Interviewer: The binder covers a mostly helical surface, part hydrophobic and part charged, on a helix-turn-helix transcriptional regulator from Microbacterium.

The target is: MRRAIAHIEAHAKEPLTLEDIAVASGISSRGLQHAFRRALDTTPMEYLRLVRVVGAHEALRAGVPVSVAEVARRWGFSSASRFARYHRDHYGRNPAQVARMF

The starting nanobody, numbered sequentially rather than by an antibody scheme, is: QVQLQESGGGSVQAGGSLTLSCAASGYTSSIKTMGWFRQAPGKENEGVAAILLPGGITTYADSVKGRFTISRDNAKDTVYLRMNSLKPEDTAIYYCASSSSLGFAASTFRYWGQGTQVTVSS

Predicted complex (target, then binder):
Amino acid sequence: MRRAIAHIEAHAKEPLTLEDIAVASGISSRGLQHAFRRALDTTPMEYLRLVRVVGAHEALRAGVPVSVAEVARRWGFSSASRFARYHRDHYGRNPAQVARMF
Amino acid sequence: QVQLQESGGGSVQAGGSLTLSCAASGYTSSIKTMGWFRQAPGKENEGVAAILLPGGITTYADSVKGRFTISRDNAKDTVYLRMNSLKPEDTAIYYCASSSSLGFAASTFRYWGQGTQVTVSS
């Protein structure tokens, strides 16, 4: 469990599959999903998405000189609109509102 | 049902430190996120810091980042807010809150403590 979380957090900006995380953790993909459901009531891939949203949010707060869409891309989101939805779900505001806080 | 009890509030001089504690009781197995909010006189309630349980991912308001640290003990039913380099602007009632959702949106926090006063004098 700890190895999986550490691997997800270290590699969140890279392409990362369930199988990549399972191999890094030394357990099967099914065992990994079961462990995440039991401990966190979520999936490894949903946890990865949460880590990515947090990382992107912190980049926006730091005032990087790039668009919200580019920040989303750098943190592994294929769609700026999908990133915006997840950001609202976890922070309660649009990414643009955070970026304009400068 | 979840009950939250804050402690550790008080008065300090600017530049000083305080640590707040929040003890959770009741149906604590439902708790996914815990956090601290504050309300200063004449201001809206604002999020200060939050921590996901387990996992340990944290977030902070810009105004406290680098000065405040949210943490929990190994018992998992208590979270702390260590407040360093306190400023008069940090004066507020501080509330502990809990959520059954993974995430930091204020609207998901259903259970709230009574609040503890923190006063920072210049």
């Amino acid at each position: 469990m700890r190895r999986a979380i550490a691997h997800i957090e270290a590699h969140a900006k890279e392409p990362l599959t369930l199988e990549d995380i399972a191999v890094a953790s030394g357990i099967s993909s099914r065992g990994l999903q079961h462990a995440f459901r039991r401990a966190l009531d979520t999936t490894p891939m949903e946890y990865l998405r949460l880590v990515r949203v947090v990382g992107a949010h912190e980049a926006l707060r730091a005032g990087v000189p790039v668009s919200v869409a580019e920040v989303a891309r750098r943190w592994g989101f294929s769609s700026a609109s999908r990133f915006a939805r997840y950001h609202r779900d976890h922070y309660g505001r649009n990414p643009a509102q955070v970026a304009r806080m400068f | 049902q979840v009950q939250l009890q804050e402690s550790g509030g008080g008065s300090v001089q600017a530049g000083g430190s305080l640590t707040l504690s929040c003890a959770a009781s009741g149906y604590t197995s439902s708790i996914k996120t815990m956090g601290w909010f504050r309300q200063a006189p004449g201001k809206e309630n604002e999020g200060v810091a939050a921590i996901l349980l387990p996992g340990g991912i944290t977030t902070y308001a810009d105004s406290v980042k680098g000065r405040f640290t949210i943490s929990r003990d190994n018992a998992k039913d208590t979270v702390y807010l260590r407040m360093n380099s306190l400023k008069p602007e940090d004066t507020a009632i501080y509330y502990c809150a809990s959520s059954s959702s993974l995430g930091f949106a204020a609207s998901t926090f259903r259970y709230w403590g009574q609040g503890t006063q923190v006063t920072v004098s210049s």

What holds them together?

Designer: All structures and outcomes here are computed predictions, plausible but unverified. The binder's Lys32 in CDR1 rests against target Leu40. In CDR2, Leu52, Pro54 and Ile57 meet target Leu50, Leu40 and Val54, respectively. CDR3 reaches target Thr42, His90 and Tyr91, while the framework forms salt bridges with target Glu58 and Arg61.

Interviewer: Each trial alters the best binder so far, the parent. What follows from Pro54 to Met with Thr59 to Ser, both in CDR2?

Designer: Pro54 lies against target Leu40, and Thr59 grazes target Glu58, Arg61 and Tyr91. Predicted engagement is stronger, so this becomes the parent. Met54 keeps target Leu40 and adds Met1 and Ile5, while Ser59 only brushes target Tyr91. Binder Leu102 gains target Leu40, Leu52 loosens from target Leu50, and Phe104 trades its hydrogen bond to target His90 and packing on Tyr91 for target Val54. Methionine's hydrophobic reach may help, though neither replacement is tested alone.

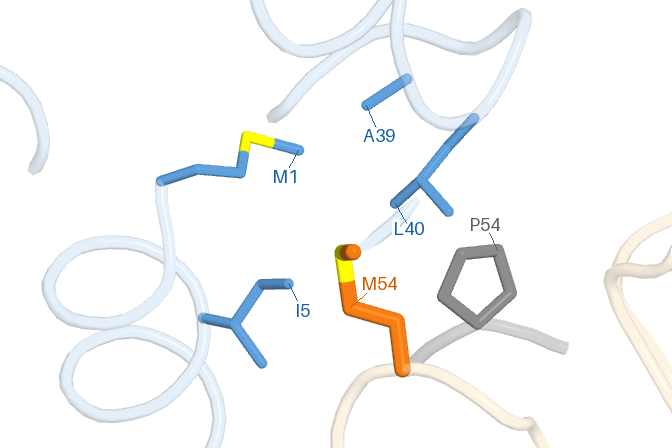
Pro54 to Met, old side chain gray and new orange, with target Met1, Ile5, Ala39 and Leu40 in blue. These views use one predicted model apiece and draw its polar contacts as dashes; the text counts only contacts that most of the models share.

Interviewer: In what direction, if any, would Leu52 to Tyr with Thr58 to Ala move binding?

Designer: Leu52 skims target Tyr47 and Leu50, and Thr58, also in CDR2, skims target Val54. Predicted binding moves downward, so the parent stays. No reliable pose emerges, leaving no contacts to show which replacement is responsible.

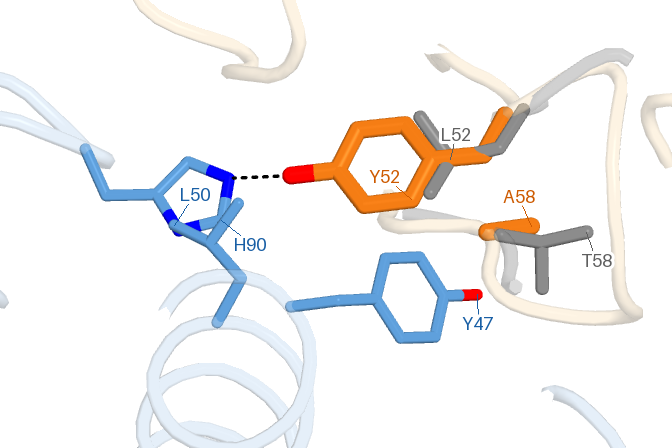
Leu52 to Tyr and Thr58 to Ala, with target Tyr47, Leu50 and His90.

Interviewer: How does Ile57 to Ser with Gly103 to Ser alter the interaction?

Designer: Ile57 sits against target Glu9, Val51 and Val54, while Gly103 in CDR3 grazes target Leu50 and His90. The modelled interaction is greatly diminished. The new contacts are uncertain, but a small polar serine at 57 would plausibly cover the two valines poorly.

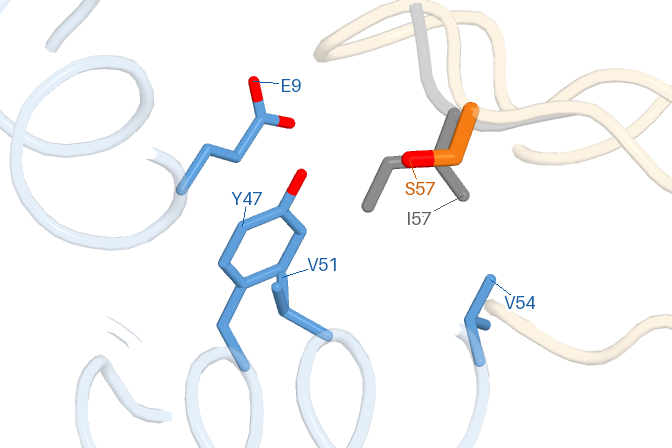
Ile57 to Ser, with target Glu9, Tyr47, Val51 and Val54.

Interviewer: Would I regret ordering Gly55 to Leu with Ile57 to Pro?

Designer: Gly55 lightly touches target Ile5, Glu9 and Tyr47, near Ile57 on the target's valines. You probably would, as predicted binding gets far worse. There is no dependable pose, but losing glycine's flexibility while adding proline's constraint could distort CDR2.

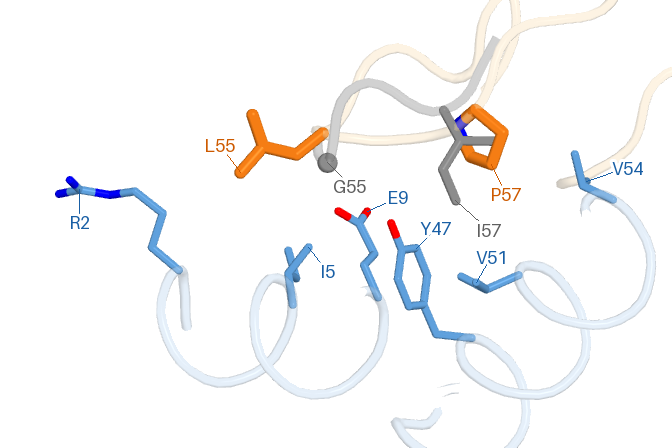
Gly55 to Leu and Ile57 to Pro, with target Ile5, Glu9, Tyr47, Val51 and Val54.

Interviewer: Is Lys32 to Thr with Ser59 to Pro an upgrade or a downgrade?

Designer: Lys32 leans on target Leu40, and Ser59 just reaches target Tyr91. It is a large predicted downgrade, with the placement unresolved. Threonine may be too short to replace lysine's hydrocarbon stem, or proline may strain the backbone.

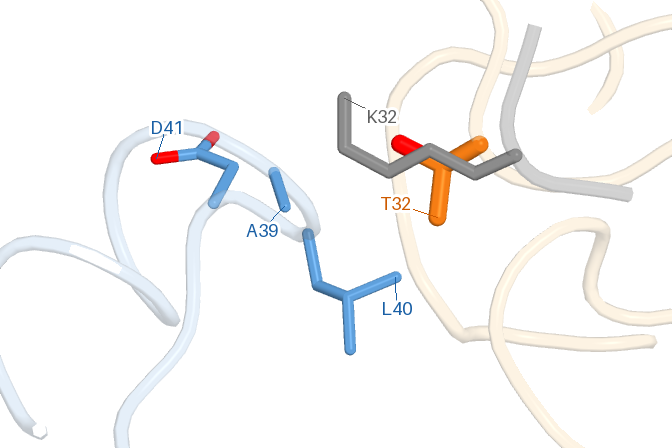
Lys32 to Thr, with target Ala39, Leu40 and Asp41.

Interviewer: Suppose the parent acquires Ser59 to Ala and Leu102 to Met. Where does binding go?

Designer: Ser59 has that faint contact with target Tyr91, while Leu102 in CDR3 nestles against target Leu40 and Thr42. Sharply downward, the prediction says. Both replacements are chemically mild, and without a trustworthy pose the size of the loss is unexplained.

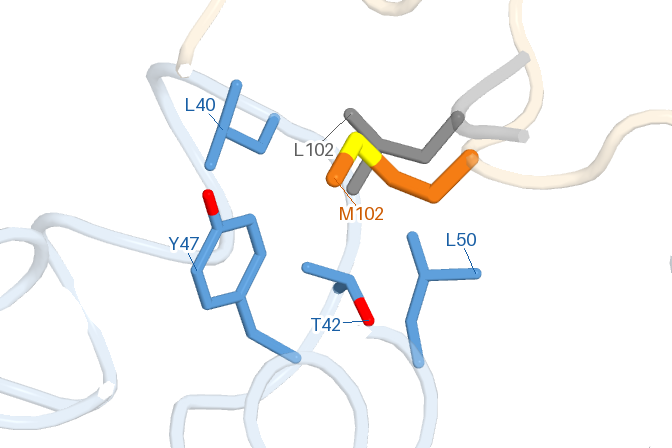
Leu102 to Met, with target Leu40, Thr42, Tyr47 and Leu50.

Interviewer: What consequence do you predict for Lys32 to Arg with Leu52 to Ala?

Designer: Lys32 contacts target Leu40, and Leu52 brushes target Tyr47 and Leu50. Much weaker engagement is expected, and the geometry is unclear. Arginine keeps the charge, but its broader tip may fit poorly, or alanine may leave a gap.

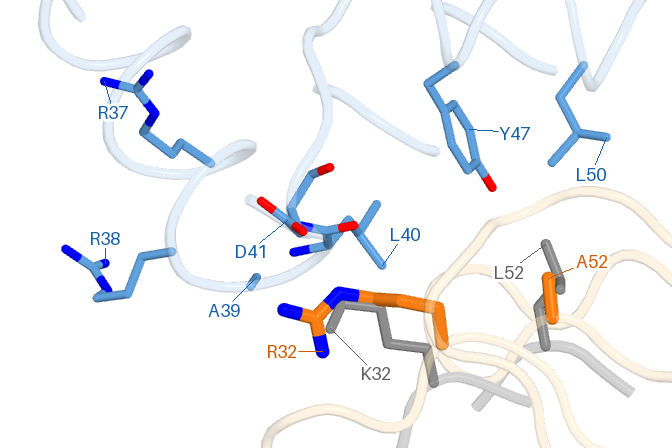
Lys32 to Arg and Leu52 to Ala, with target residues including Leu40, Asp41, Tyr47 and Leu50.

Interviewer: Which way would Leu52 to Gly with Leu102 to Ala move binding?

Designer: Leu52 borders target Tyr47 and Leu50, while Leu102 covers target Leu40 and Thr42. Computed binding moves far downward, with no settled pose. Trimming both leucines probably removes too much of the nonpolar surface that shields this patch from water.

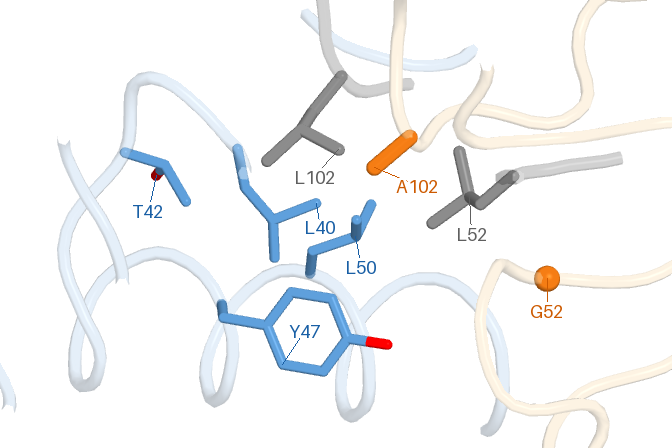
Leu52 to Gly and Leu102 to Ala, with target Leu40, Thr42, Tyr47 and Leu50.

Interviewer: What do Gly55 to Asn and Ile57 to Arg do to the interaction?

Designer: Gly55 grazes target Ile5, Glu9 and Tyr47, and Ile57 presses on target Glu9, Val51 and Val54. The predicted interaction is diminished. Arginine could in principle pair with the glutamate, but no reliable structure supports that, and its charge may suit the valines poorly.

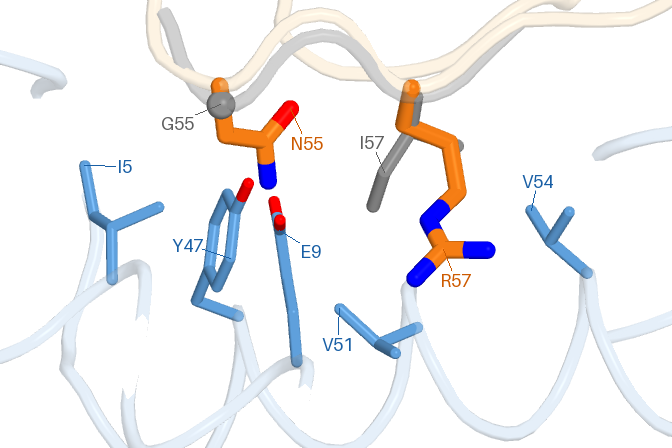
Gly55 to Asn and Ile57 to Arg, overlaid on the parent's pose, with target Ile5, Glu9, Tyr47, Val51 and Val54.

Interviewer: Upgrade or downgrade for Thr58 to Val with Leu102 to Phe?

Designer: Thr58 hardly reaches target Val54, while Leu102 rests on target Leu40 and Thr42. A downgrade is predicted, with uncertain contacts. Both new residues are hydrophobic, so the lost hydroxyl or the ring's shape may be what matters.

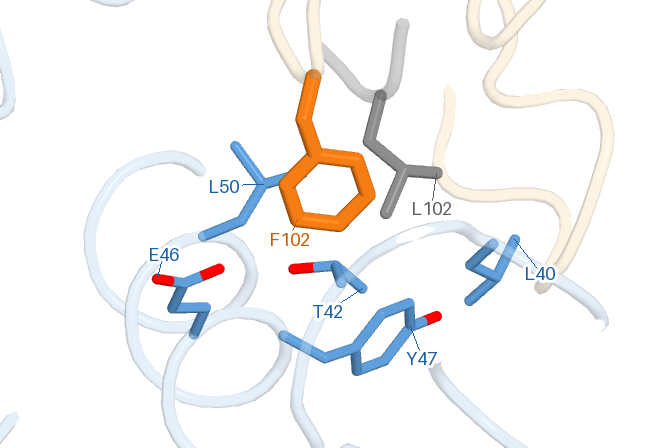
Leu102 to Phe, with target Leu40, Thr42, Glu46, Tyr47 and Leu50.

Interviewer: If the parent takes Leu52 to Lys and Phe104 to Val, which way does binding go?

Designer: Leu52 skims target Tyr47 and Leu50, and Phe104 in CDR3 lies against target Val54. Steeply downward, by prediction. No clear pose emerges, but lysine may bring charge into a nonpolar area, and valine lacks phenylalanine's reach.

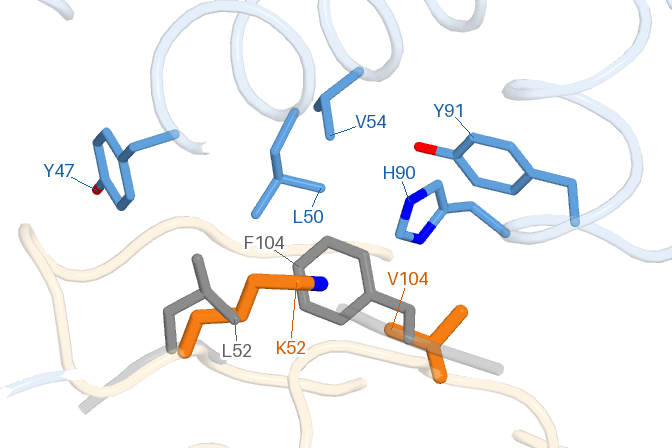
Leu52 to Lys and Phe104 to Val, overlaid on the parent's pose, with target Tyr47, Leu50, Val54, His90 and Tyr91.

Interviewer: Predict the effect of Met54 to Tyr with Leu102 to Tyr.

Designer: Met54 spans target Met1, Ile5 and Leu40, and Leu102 meets target Leu40 and Thr42. Modelled engagement is weaker. The arrangement is uncertain, though rigid rings may fit around that target leucine less easily than aliphatic chains.

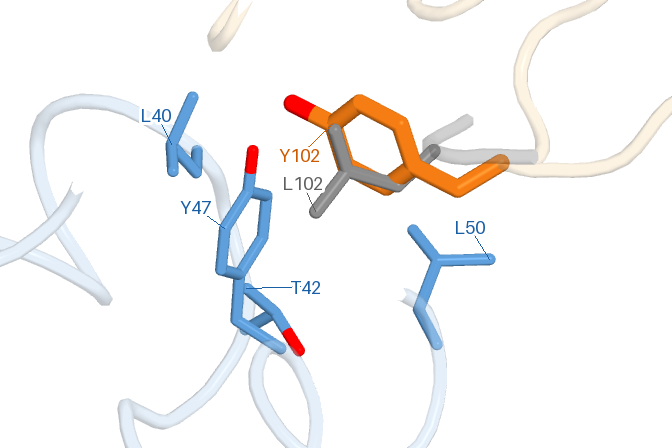
Leu102 to Tyr, with target Leu40, Thr42, Tyr47 and Leu50.

Interviewer: In what direction would Leu52 to Tyr with Gly103 to Ser move binding?

Designer: Leu52 only brushes target Tyr47 and Leu50, as Gly103 does target Leu50 and His90. Predicted binding moves far upward, and this becomes the parent. Tyr52 packs against target Tyr47 and His90 and hydrogen-bonds to that histidine. Ser103 hydrogen-bonds to the backbone of target Asp89 and His90. Binder Leu102 moves from target Thr42 onto Tyr47 and Leu50, while binder Phe104 leaves target Val54 and regains its backbone bond to His90.

The gain plausibly comes from this polar network. Each replacement appears earlier in a losing pair, so either they need each other or their earlier partners mask the benefit.

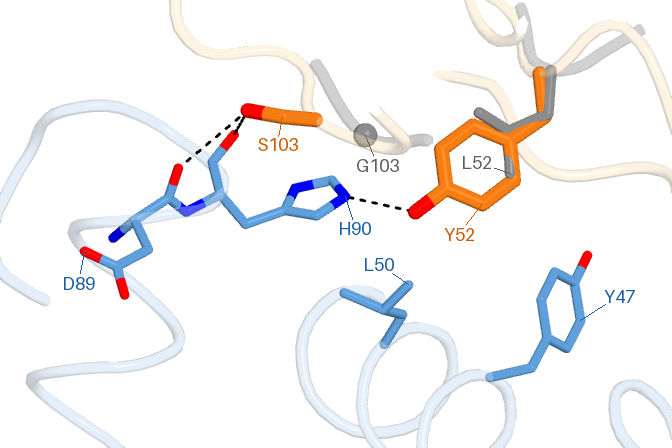
Leu52 to Tyr and Gly103 to Ser, with target Tyr47, Leu50, Asp89 and His90.

Interviewer: How does Gly55 to Tyr with Ile57 to Asn change the interaction?

Designer: Gly55 still skims target Ile5, Glu9 and Tyr47, and Ile57 covers target Glu9, Val51 and Val54. The computed interaction is greatly diminished, without a credible pose. Tyrosine may crowd the loop, and asparagine may be too polar for the valines.

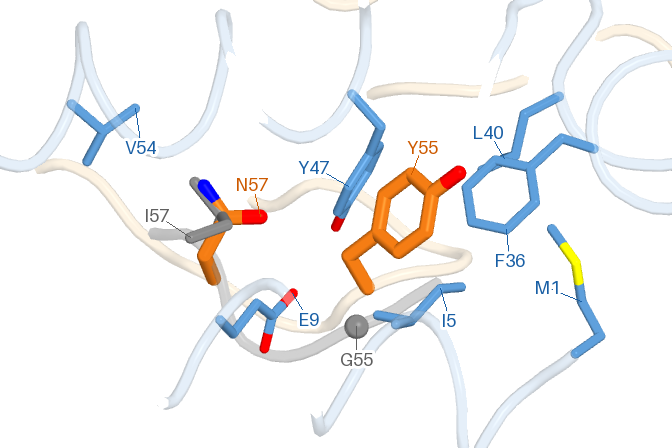
Gly55 to Tyr and Ile57 to Asn, overlaid on the parent's pose, with target residues including Ile5, Glu9, Tyr47 and Val54.

Interviewer: Is Leu102 to Phe with Phe104 to Ser an order I'd regret?

Designer: Leu102 now sits on target Tyr47 and Leu50. Phe104 rests on target His90 and Tyr91, with a backbone bond to the histidine. Probably, since predicted binding gets much worse. The new contacts are unknown, but serine gives up aromatic packing, and a ring at 102 may crowd its neighbors.

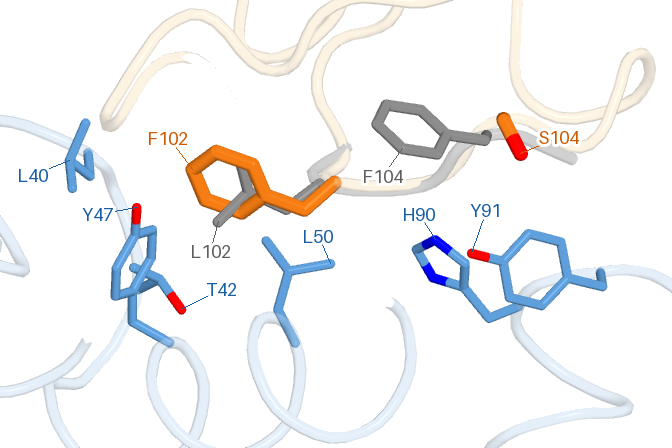
Leu102 to Phe and Phe104 to Ser, with target residues including Tyr47, Leu50, His90 and Tyr91.

Interviewer: Is Tyr52 to Phe with Gly55 to Phe an upgrade or a downgrade?

Designer: Tyr52 contacts target Tyr47 and hydrogen-bonds to His90, while Gly55 grazes target Ile5, Glu9 and Tyr47. It is a large predicted downgrade. The binder shifts, putting Phe52 on target Leu50 and Phe55 on target Leu40, Thr42, Tyr47 and Leu50. Despite some gains elsewhere, binder Lys32 loses target Leu40, Met54 loses target Ile5, and Gly56 loses its backbone hydrogen bond to target Glu9. The missing hydroxyl, the added bulk or both may displace the binder, so new packing need not mean a better fit.

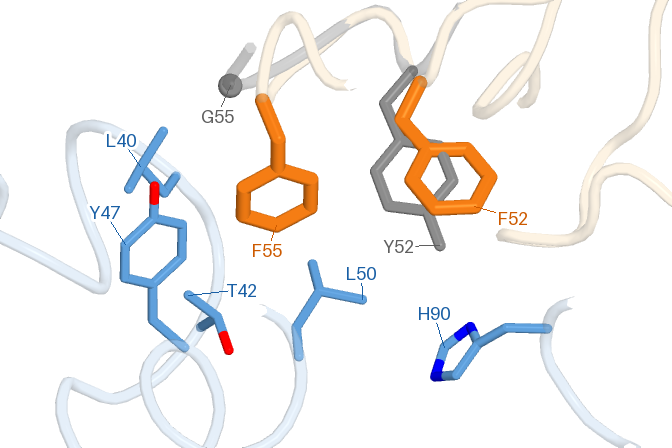
Tyr52 to Phe and Gly55 to Phe, with the parent overlaid on the variant's pose, and target Leu40, Thr42, Tyr47, Leu50 and His90.

Interviewer: Which design is best overall?

Designer: The one carrying Leu52 to Tyr, Pro54 to Met, Thr59 to Ser and Gly103 to Ser. It is predicted to bind far better than the start, with a confidently modelled interface.

Its sequence is: QVQLQESGGGSVQAGGSLTLSCAASGYTSSIKTMGWFRQAPGKENEGVAAIYLMGGITSYADSVKGRFTISRDNAKDTVYLRMNSLKPEDTAIYYCASSSSLSFAASTFRYWGQGTQVTVSS

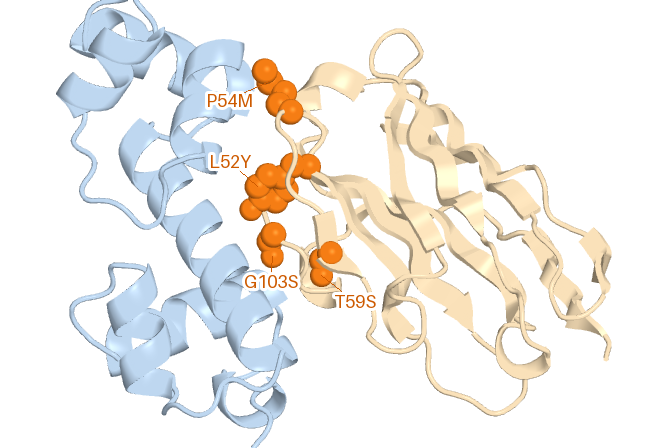
The whole final complex, target pale blue and binder pale orange, with side chains that differ from the start as orange spheres.

Interviewer: What does this target want from a binder?

Designer: The predictions favor hydrogen bonds around target His90, supplied by the binder's Tyr52, a small polar Ser103, and the backbones of Phe104 and Ala105. They also favor fitted nonpolar packing: flexible Met54 on target Ile5 and Leu40, branched Ile57 on target Val51 and Val54, Leu102 on target Tyr47 and Leu50, and aromatic Phe104 on target His90 and Tyr91. The long Lys32 stays against target Leu40. In the framework, Tyr60 and Asp62 hold target Arg61 and Lys65 pairs with target Glu58, though no trial varies them.

Because the replacements come in pairs, the cautions are inferences. The predictions favor keeping glycine at binder position 55 and leucine at 102, and avoiding polar residues at 57, small or charged ones at 52, smaller ones at 104, and new prolines in CDR2.